# Design review: a nanobody against a MaoC family dehydratase

The target was a MaoC family dehydratase from Pseudomonadota.

Target sequence: MELSNFKELAGHVGHAFSPSGWEEITQERIDRFAAVTGDNNWYHLDAERAARELPGGRTLAHGLLTLALVPGLSSQIFRVTAHGRALNYGYEKLRFPEPVESGDRLRLHMEVTHAEPDRGGLMIRRNFKMEIEGKRRPGLVADALTLAY

Starting nanobody sequence: EVQLVESGGGLVQPGGSLRLSCAASGFTFKNYAMYWVRQAPGKGLEWVATIQDIKNKTYYVDSVKGRFTISRDNAKKSLYLQMNSLRAEDTAVYYCARRDSSSWLYYFSPEYFDYRGQGTLVTVSS

This is the structural model for those sequences.
Amino acid sequence: MELSNFKELAGHVGHAFSPSGWEEITQERIDRFAAVTGDNNWYHLDAERAARELPGGRTLAHGLLTLALVPGLSSQIFRVTAHGRALNYGYEKLRFPEPVESGDRLRLHMEVTHAEPDRGGLMIRRNFKMEIEGKRRPGLVADALTLAY
Amino acid sequence: EVQLVESGGGLVQPGGSLRLSCAASGFTFKNYAMYWVRQAPGKGLEWVATIQDIKNKTYYVDSVKGRFTISRDNAKKSLYLQMNSLRAEDTAVYYCARRDSSSWLYYFSPEYFDYRGQGTLVTVSS
């Protein structure tokens, strides 16, 4: 879906958006996220120990890596053609119900749930779920708050 | 119901070979990492090998590397362990096992598996 600006999402509350494409979470990506954030816990990085000790036998992606992927995957759901100001105001009800493991494939589901005037702009609430291929529970559930001008 | 049934154990001389099989049912076999674990007489449970559900990557305890091969056939819902160059210290009851993914946050022990079979005895003796 193509929009001229972010505020146009307000006309799509309850619209059935198509999900993003599938994206593989490689060990290389996990390693780079660990390096950039300094979260170098063994269960993200040590493949042999993960195979021995973790329930799924694979290393874990950081929950925050899964959240960090949301803006990029959201661009596959809809696009904005004009430069405007949209601020990441925050997240509510952020949960990581199912661990994302190295090699998992993810796709993002989005629903616009509210839009209302606030702070001289438009506060847009979106519900996000990160589906993991072959797993019942999502790897992320969150309400994102975006302030658009 | 999750069921795992091991077979293929027996008495073998040092240097010999055995192939263990495990028939799985009651769950989507291809979606789980699968394990072989063993328990020698009077000892605790020891992790032997893992085969991952994605790309079938394999991992082994050091004492069996180069001698044992774990494999799976997702169409037949079957797990295998080829054991070559067997040694007396390989004598144990061998279990096919799976872990419960829902216990992710509480589980860092190689002995904790939510499902394992009845086991098959391997005896390596002259």

Every binding outcome here was computed from predicted structures; nothing was measured.

## Trial 1: Y59M+S103W+Y107R

Binder Tyr59 lay against target Ala47, Glu48 and Ala51, while binder Tyr107 touched target Pro55 and binder Ser103 grazed it. Under these mutations, predicted affinity fell far below that of the starting design, the first incumbent. No reliable pose emerged, so the cause stayed unclear.

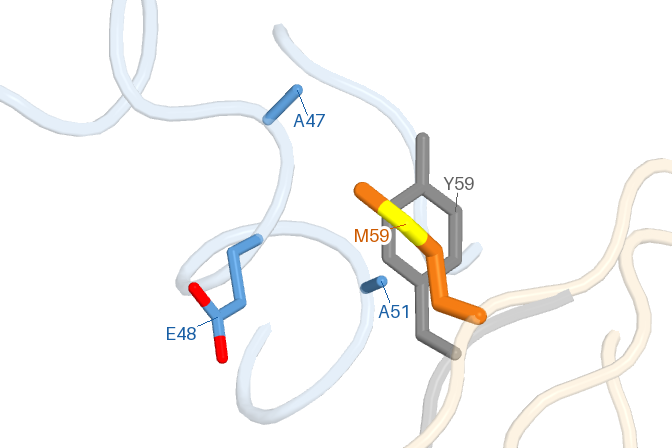
Y59M beside target Ala47, Glu48 and Ala51, with the old side chain gray, the new one orange and target residues blue. Dashes in these pictures mark polar contacts in a single prediction; the text goes by what most predictions agree on, which may be fewer bonds.

## Trial 2: I54W+R99F

Binder Ile54 rested on target Arg58, and binder Arg99 hydrogen-bonded to the target backbone at Arg52, Glu53 and Leu54. With both made aromatic, the binder's expected affinity dropped sharply. Its placement was uncertain. Phenylalanine's side chain cannot donate hydrogen bonds, though tryptophan's bulk may also have mattered.

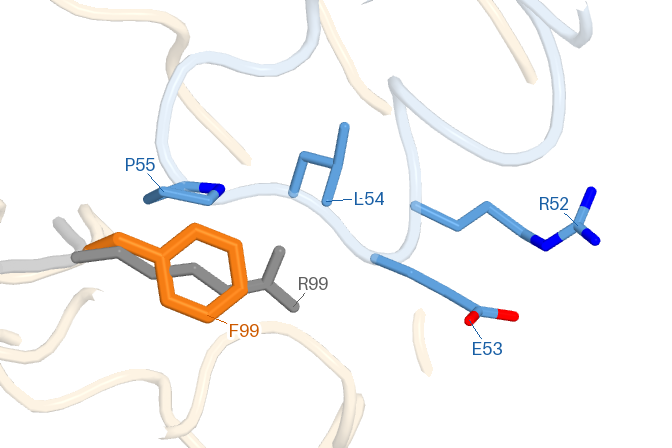
R99F with target Arg52, Glu53, Leu54 and Pro55.

## Trial 3: I54H+S103V+W104L

Along with Ile54 and Ser103, this trial changed CDR3's Trp104, which touched target Leu54, Pro55, Leu60, Pro99 and Glu101. The combination amounted to a large downgrade in predicted binding. No dependable complex resulted; leucine was possibly too small for that mostly nonpolar patch.

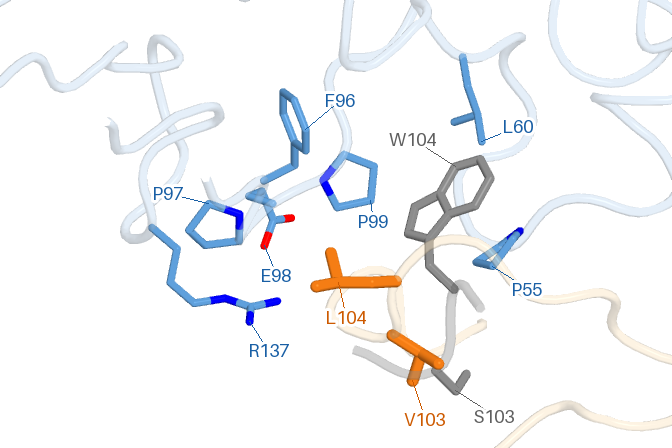
W104L and S103V near target Pro55, Leu60 and Phe96 through Pro99.

## Trial 4: D53S+R99D+P110V

Binder Asp53 formed a salt bridge with target Arg58, Arg99 bonded to the target backbone, and Pro110 grazed target Arg52. The sequence containing these mutations was predicted to bind far more loosely. Its pose was unresolved. Plausibly the salt bridge was missed, and aspartate at 99 suited neither backbone carbonyls nor target Glu53.

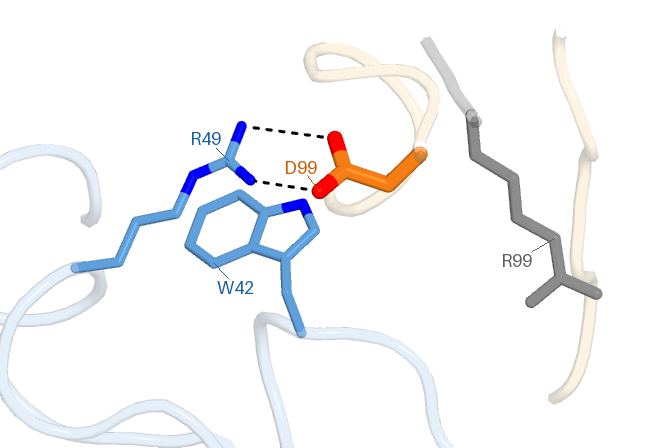
R99D with target Trp42 and Arg49, the old binder superimposed on the new pose.

## Trial 5: Q52N

In CDR2, Gln52 hydrogen-bonded to the backbone of target Gly57 and touched target Arg58. By the model's reckoning, Q52N made a much weaker binder than the incumbent. It could not be placed reliably. Asparagine keeps the amide but is one carbon shorter, suggesting that reach mattered.

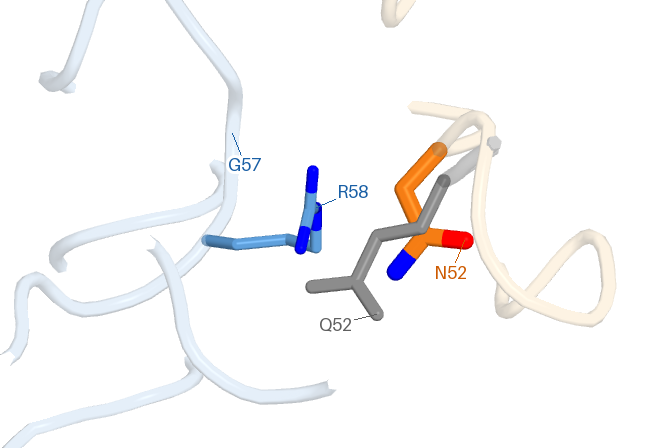
Q52N with target Gly57 and Arg58.

## Trial 6: T50I

CDR2's Thr50 sat against target Ala51 and hydrogen-bonded to its backbone. Under T50I, computed affinity moved steeply downward. The pose was uncertain, but isoleucine adds bulk and lacks the hydroxyl, and either could have been responsible.

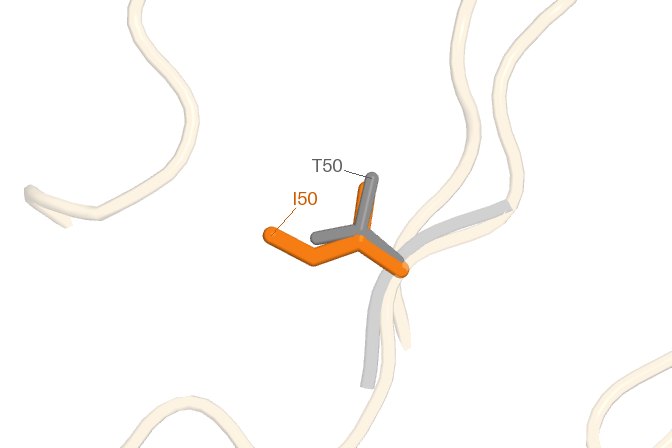
T50I, the old binder overlaid on the new pose, with no target residue near enough to draw.

## Trial 7: Y107N

CDR3's Tyr107 leaned on target Pro55. When the binder carried Y107N, its predicted affinity rose, and it became the incumbent. Asn107 made no consistent target contact, and binder Tyr35 lost its hydrogen bond to target Pro55's backbone. The contacts did not explain the gain.

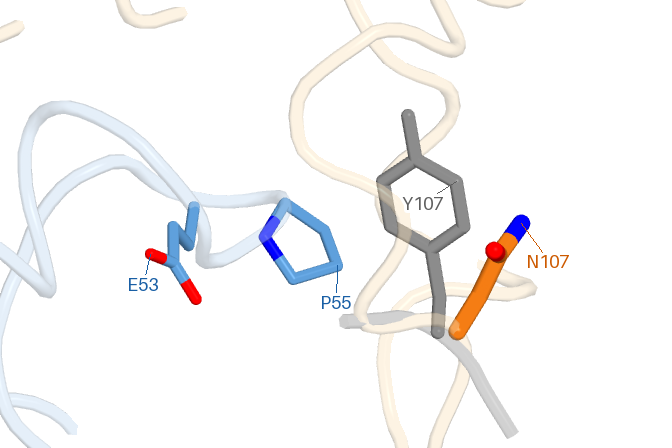
Y107N with target Glu53 and Pro55.

## Trial 8: Y59F

CDR2's Tyr59 covered Ala47, Glu48 and Ala51 on a target helix. Y59F proved roughly neutral for modelled binding and was not kept. Phe59 touched the same residues, suggesting that the ring did the work and the hydroxyl was dispensable.

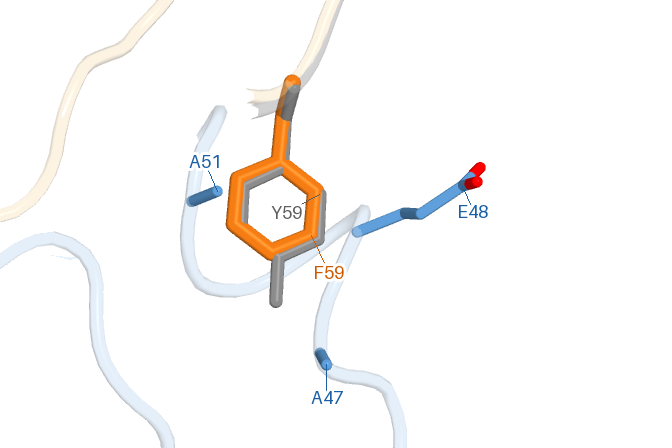
Y59F with target Ala47, Glu48 and Ala51.

## Trial 9: Y59F+S101T+L105Y

Y59F returned with mutations at CDR3's Ser101, which grazed target Pro55, and Leu105, which had no regular partner. This sequence was predicted to bind more tightly and became the incumbent. Phe59 kept the helix contacts, Thr101 settled against target Pro55, and binder Phe108 picked up a contact with target Trp42, also seen at the start. Tyr105 found no steady partner. Since Y59F alone was neutral, the CDR3 mutations probably contributed, perhaps through threonine's extra methyl group.

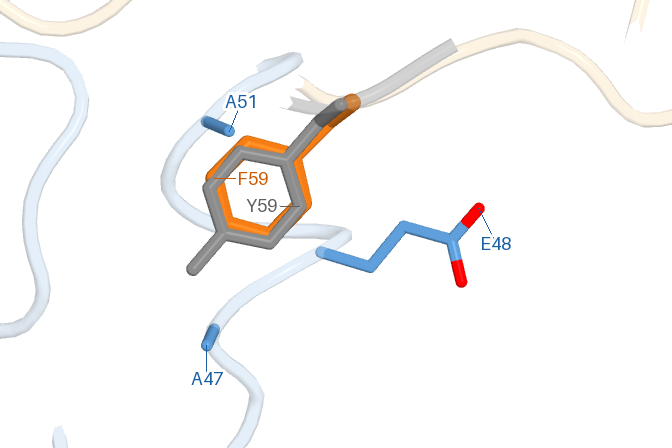
Y59F alongside target Ala47, Glu48 and Ala51.

## Trial 10: T50Y+F108M+P110K

Binder Thr50 bonded to target Ala51, Phe108 touched target Trp42 and Leu54, and Pro110 met target Glu53. The model rated this variant a far weaker binder than the incumbent. It gave no trustworthy pose. Crowding at position 50 would fit T50I, but was not isolated here.

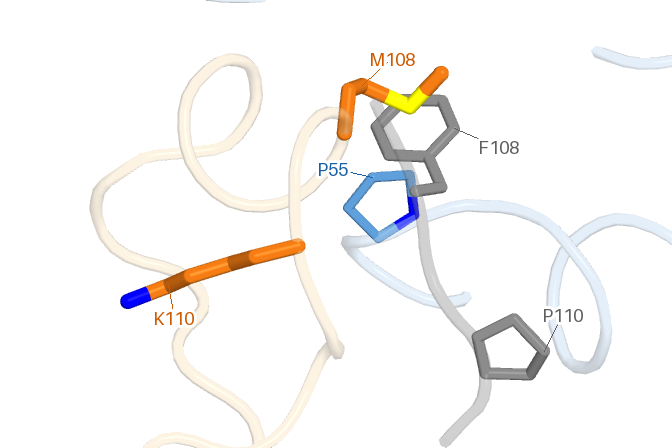
F108M and P110K with target Pro55, the old binder laid over the new pose.

## Trial 11: S103N+Y106K

Neither Ser103 nor Tyr106 in CDR3 consistently touched the target. Under S103N+Y106K, predicted affinity moved upward, giving a new incumbent. Neither new residue made steady contact, but binder Tyr105 gained a hydrogen bond to target Phe96's backbone, while binder Phe108 left target Trp42. The benefit may have been indirect, through the loop's shape.

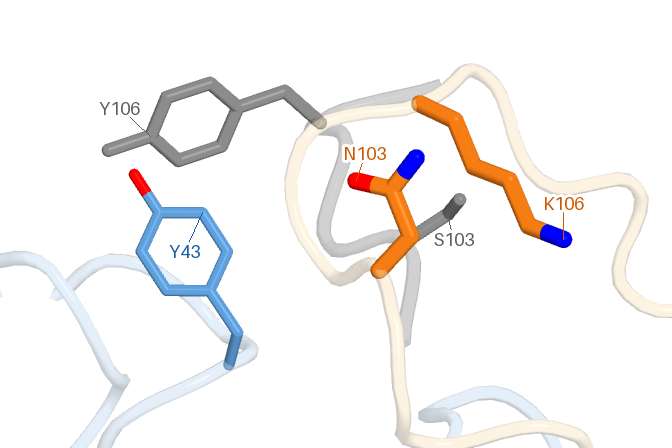
S103N and Y106K with target Tyr43.

## Trial 12: Y35F+F59G

CDR1's Tyr35 hydrogen-bonded to target Leu54's backbone, and binder Phe59 covered the target helix. With Y35F+F59G, expected affinity fell a long way. Both new residues only brushed the target, and the Tyr105 bond vanished, although binder Ala33, Trp47 and Gln52 gained packing. Losing the hydroxyl at 35, the ring at 59, or both probably explained the fall.

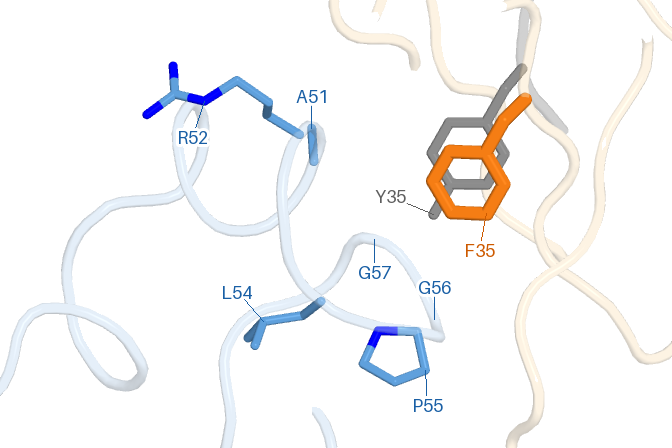
Y35F near target Ala51, Leu54 and Pro55.

## Trial 13: F59Y+R99K+P110S

Binder Phe59 lay on the target helix, Arg99 bonded to target Arg52's backbone, and Pro110 touched target Glu53. These mutations counted as a downgrade to predicted binding. Tyr59 kept the helix contacts, Lys99 bonded to the backbone of target Arg52 and Glu53, and Ser110 met target Arg52. Binder Phe108 regained target Trp42. The cost may have come from lost packing on target Glu53, or from the Tyr105 bond, which also disappeared.

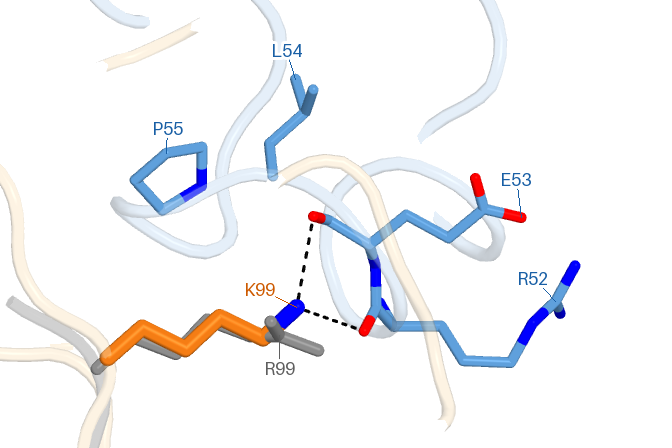
R99K with target Arg52 through Pro55.

## Trial 14: Y35W+T50W+P110N

Binder Tyr35 and Thr50 bonded to the target backbone at Leu54 and Ala51 respectively, and binder Pro110 touched target Glu53. The mutated sequence bound far more loosely in the model. Trp35 bonded to target Ala51 instead, Trp50 packed without a hydrogen bond, and Asn110 scarcely reached target Glu53. Binder Gln52 lost its bond and Trp104 some packing, suggesting that the large rings displaced their neighbours.

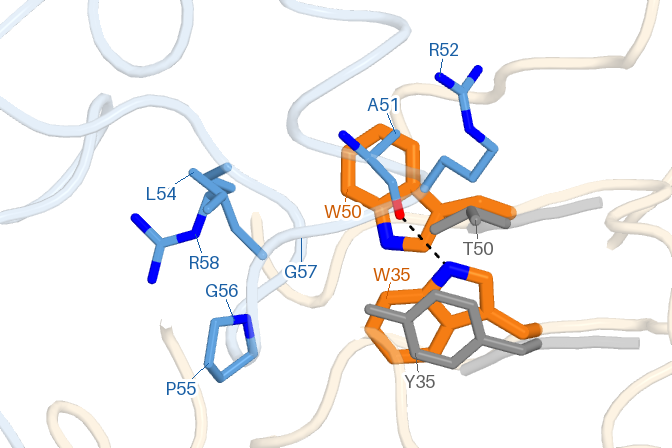
Y35W and T50W near target Ala51, Leu54, Gly57 and Arg58.

## Trial 15: A33V+Y35P+Y105T

CDR1's Ala33 skimmed target Gly56 and Gly57, while binder Tyr35 and Tyr105 bonded to the target backbone. By the model's reckoning, this variant was much weaker than the incumbent. Val33 met target Gly56, but Pro35 and Thr105 had no stable contacts. The lost tyrosine bonds probably outweighed the added packing, and proline may have distorted the binder's backbone.

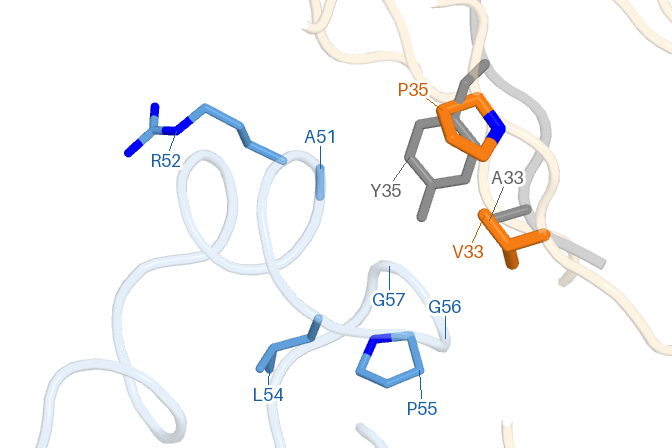
Y35P and A33V near target Leu54 through Gly57.

## Trial 16: Y35A+R99K

Binder Tyr35 and Arg99 held the target backbone at Leu54 and Arg52 respectively. Under Y35A+R99K, computed affinity moved far downward. Ala35 lost touch with the target, although Lys99 bonded to both those backbone sites and binder Asp100 gained a backbone bond to target Pro55. Trial 13 had lost less with R99K, tentatively implicating the missing tyrosine.

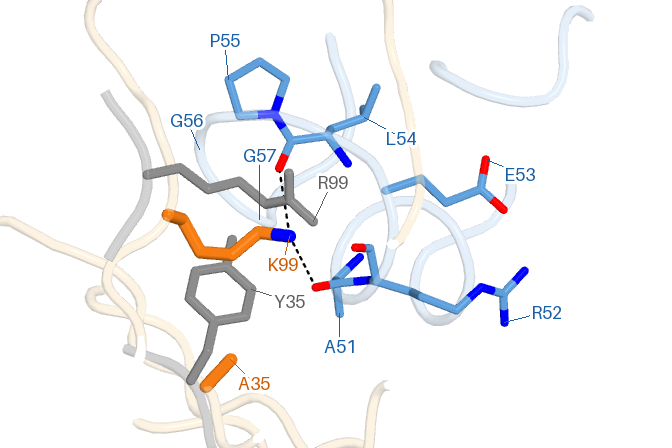
R99K and Y35A with target Ala51 through Gly57.

## Trial 17: T50L+Q52D+T101I

Binder Thr50 and Gln52 bonded to target Ala51 and Gly57 respectively, and binder Thr101 touched target Pro55. When the binder carried these mutations, predicted affinity fell heavily. No credible pose remained. Enlarging residue 50 and shortening residue 52 had each hurt alone, so T101I could not be judged.

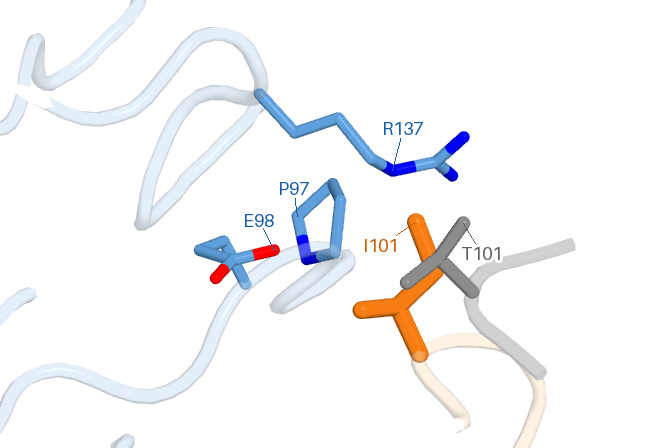
T101I with target Pro97, Glu98 and Arg137, the old binder superimposed on the new pose.

## Trial 18: F59Y+R99P+W104Y

Binder Phe59 covered the target helix, Arg99 bonded to target Arg52, and Trp104 spanned target Pro55, Gly56, Leu60, Pro99 and Glu101. The set was a severe downgrade to modelled binding. Tyr59 preserved its contacts, but binder Pro99 touched only target Pro55, and Tyr104 only target Pro55 and Pro99. The missing hydrogen bond and smaller ring were the likelier causes.

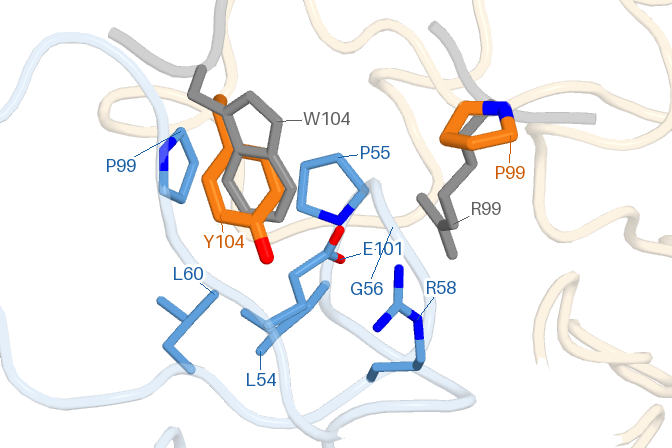
W104Y and R99P near target Pro55, Leu60, Pro99 and Glu101.

## Final design: Y59F+S101T+S103N+L105Y+Y106K+Y107N

The best design came from trial 11 and included the mutations kept in trials 7 and 9. It was predicted to bind far better than the start, with a confidently modelled interface.

Final sequence: EVQLVESGGGLVQPGGSLRLSCAASGFTFKNYAMYWVRQAPGKGLEWVATIQDIKNKTFYVDSVKGRFTISRDNAKKSLYLQMNSLRAEDTAVYYCARRDTSNWYKNFSPEYFDYRGQGTLVTVSS

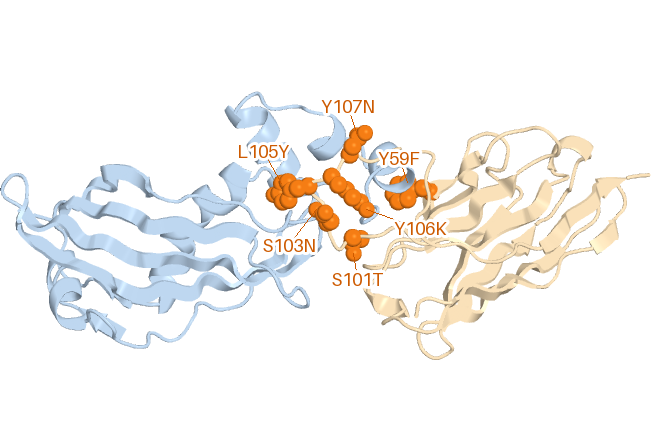
The final complex, with the target pale blue, the binder pale orange and side chains differing from the start as orange spheres.

## What this target wants from a binder

The predictions favored hydrogen bonds to the target backbone from Ala51 to Gly57, where a helix runs into a loop. Binder Tyr35, Thr50, Gln52 and Arg99 supplied them, apparently calling for a hydroxyl-bearing ring at 35, a small hydroxyl side chain at 50, a full-length amide at 52 and a long, positive donor at 99. Only positions 50 and 52 were tested alone.

Around these, the favored designs placed a ring at 59 on the target helix, with phenylalanine and tyrosine about equal, and tryptophan at 104 against target Pro55, Leu60 and Pro99. Binder Asp53, Lys55 and Lys65 formed salt bridges with target Arg58, Glu24 and Glu48 respectively, though their value was never isolated.

Every predicted gain involved CDR3 positions among 101, 103 and 105 to 107 while preserving that core. The predictions argued against bulk at 50 or shortening at 52 and, less directly, against replacing Tyr35, Arg99 or Trp104 or removing the ring at 59.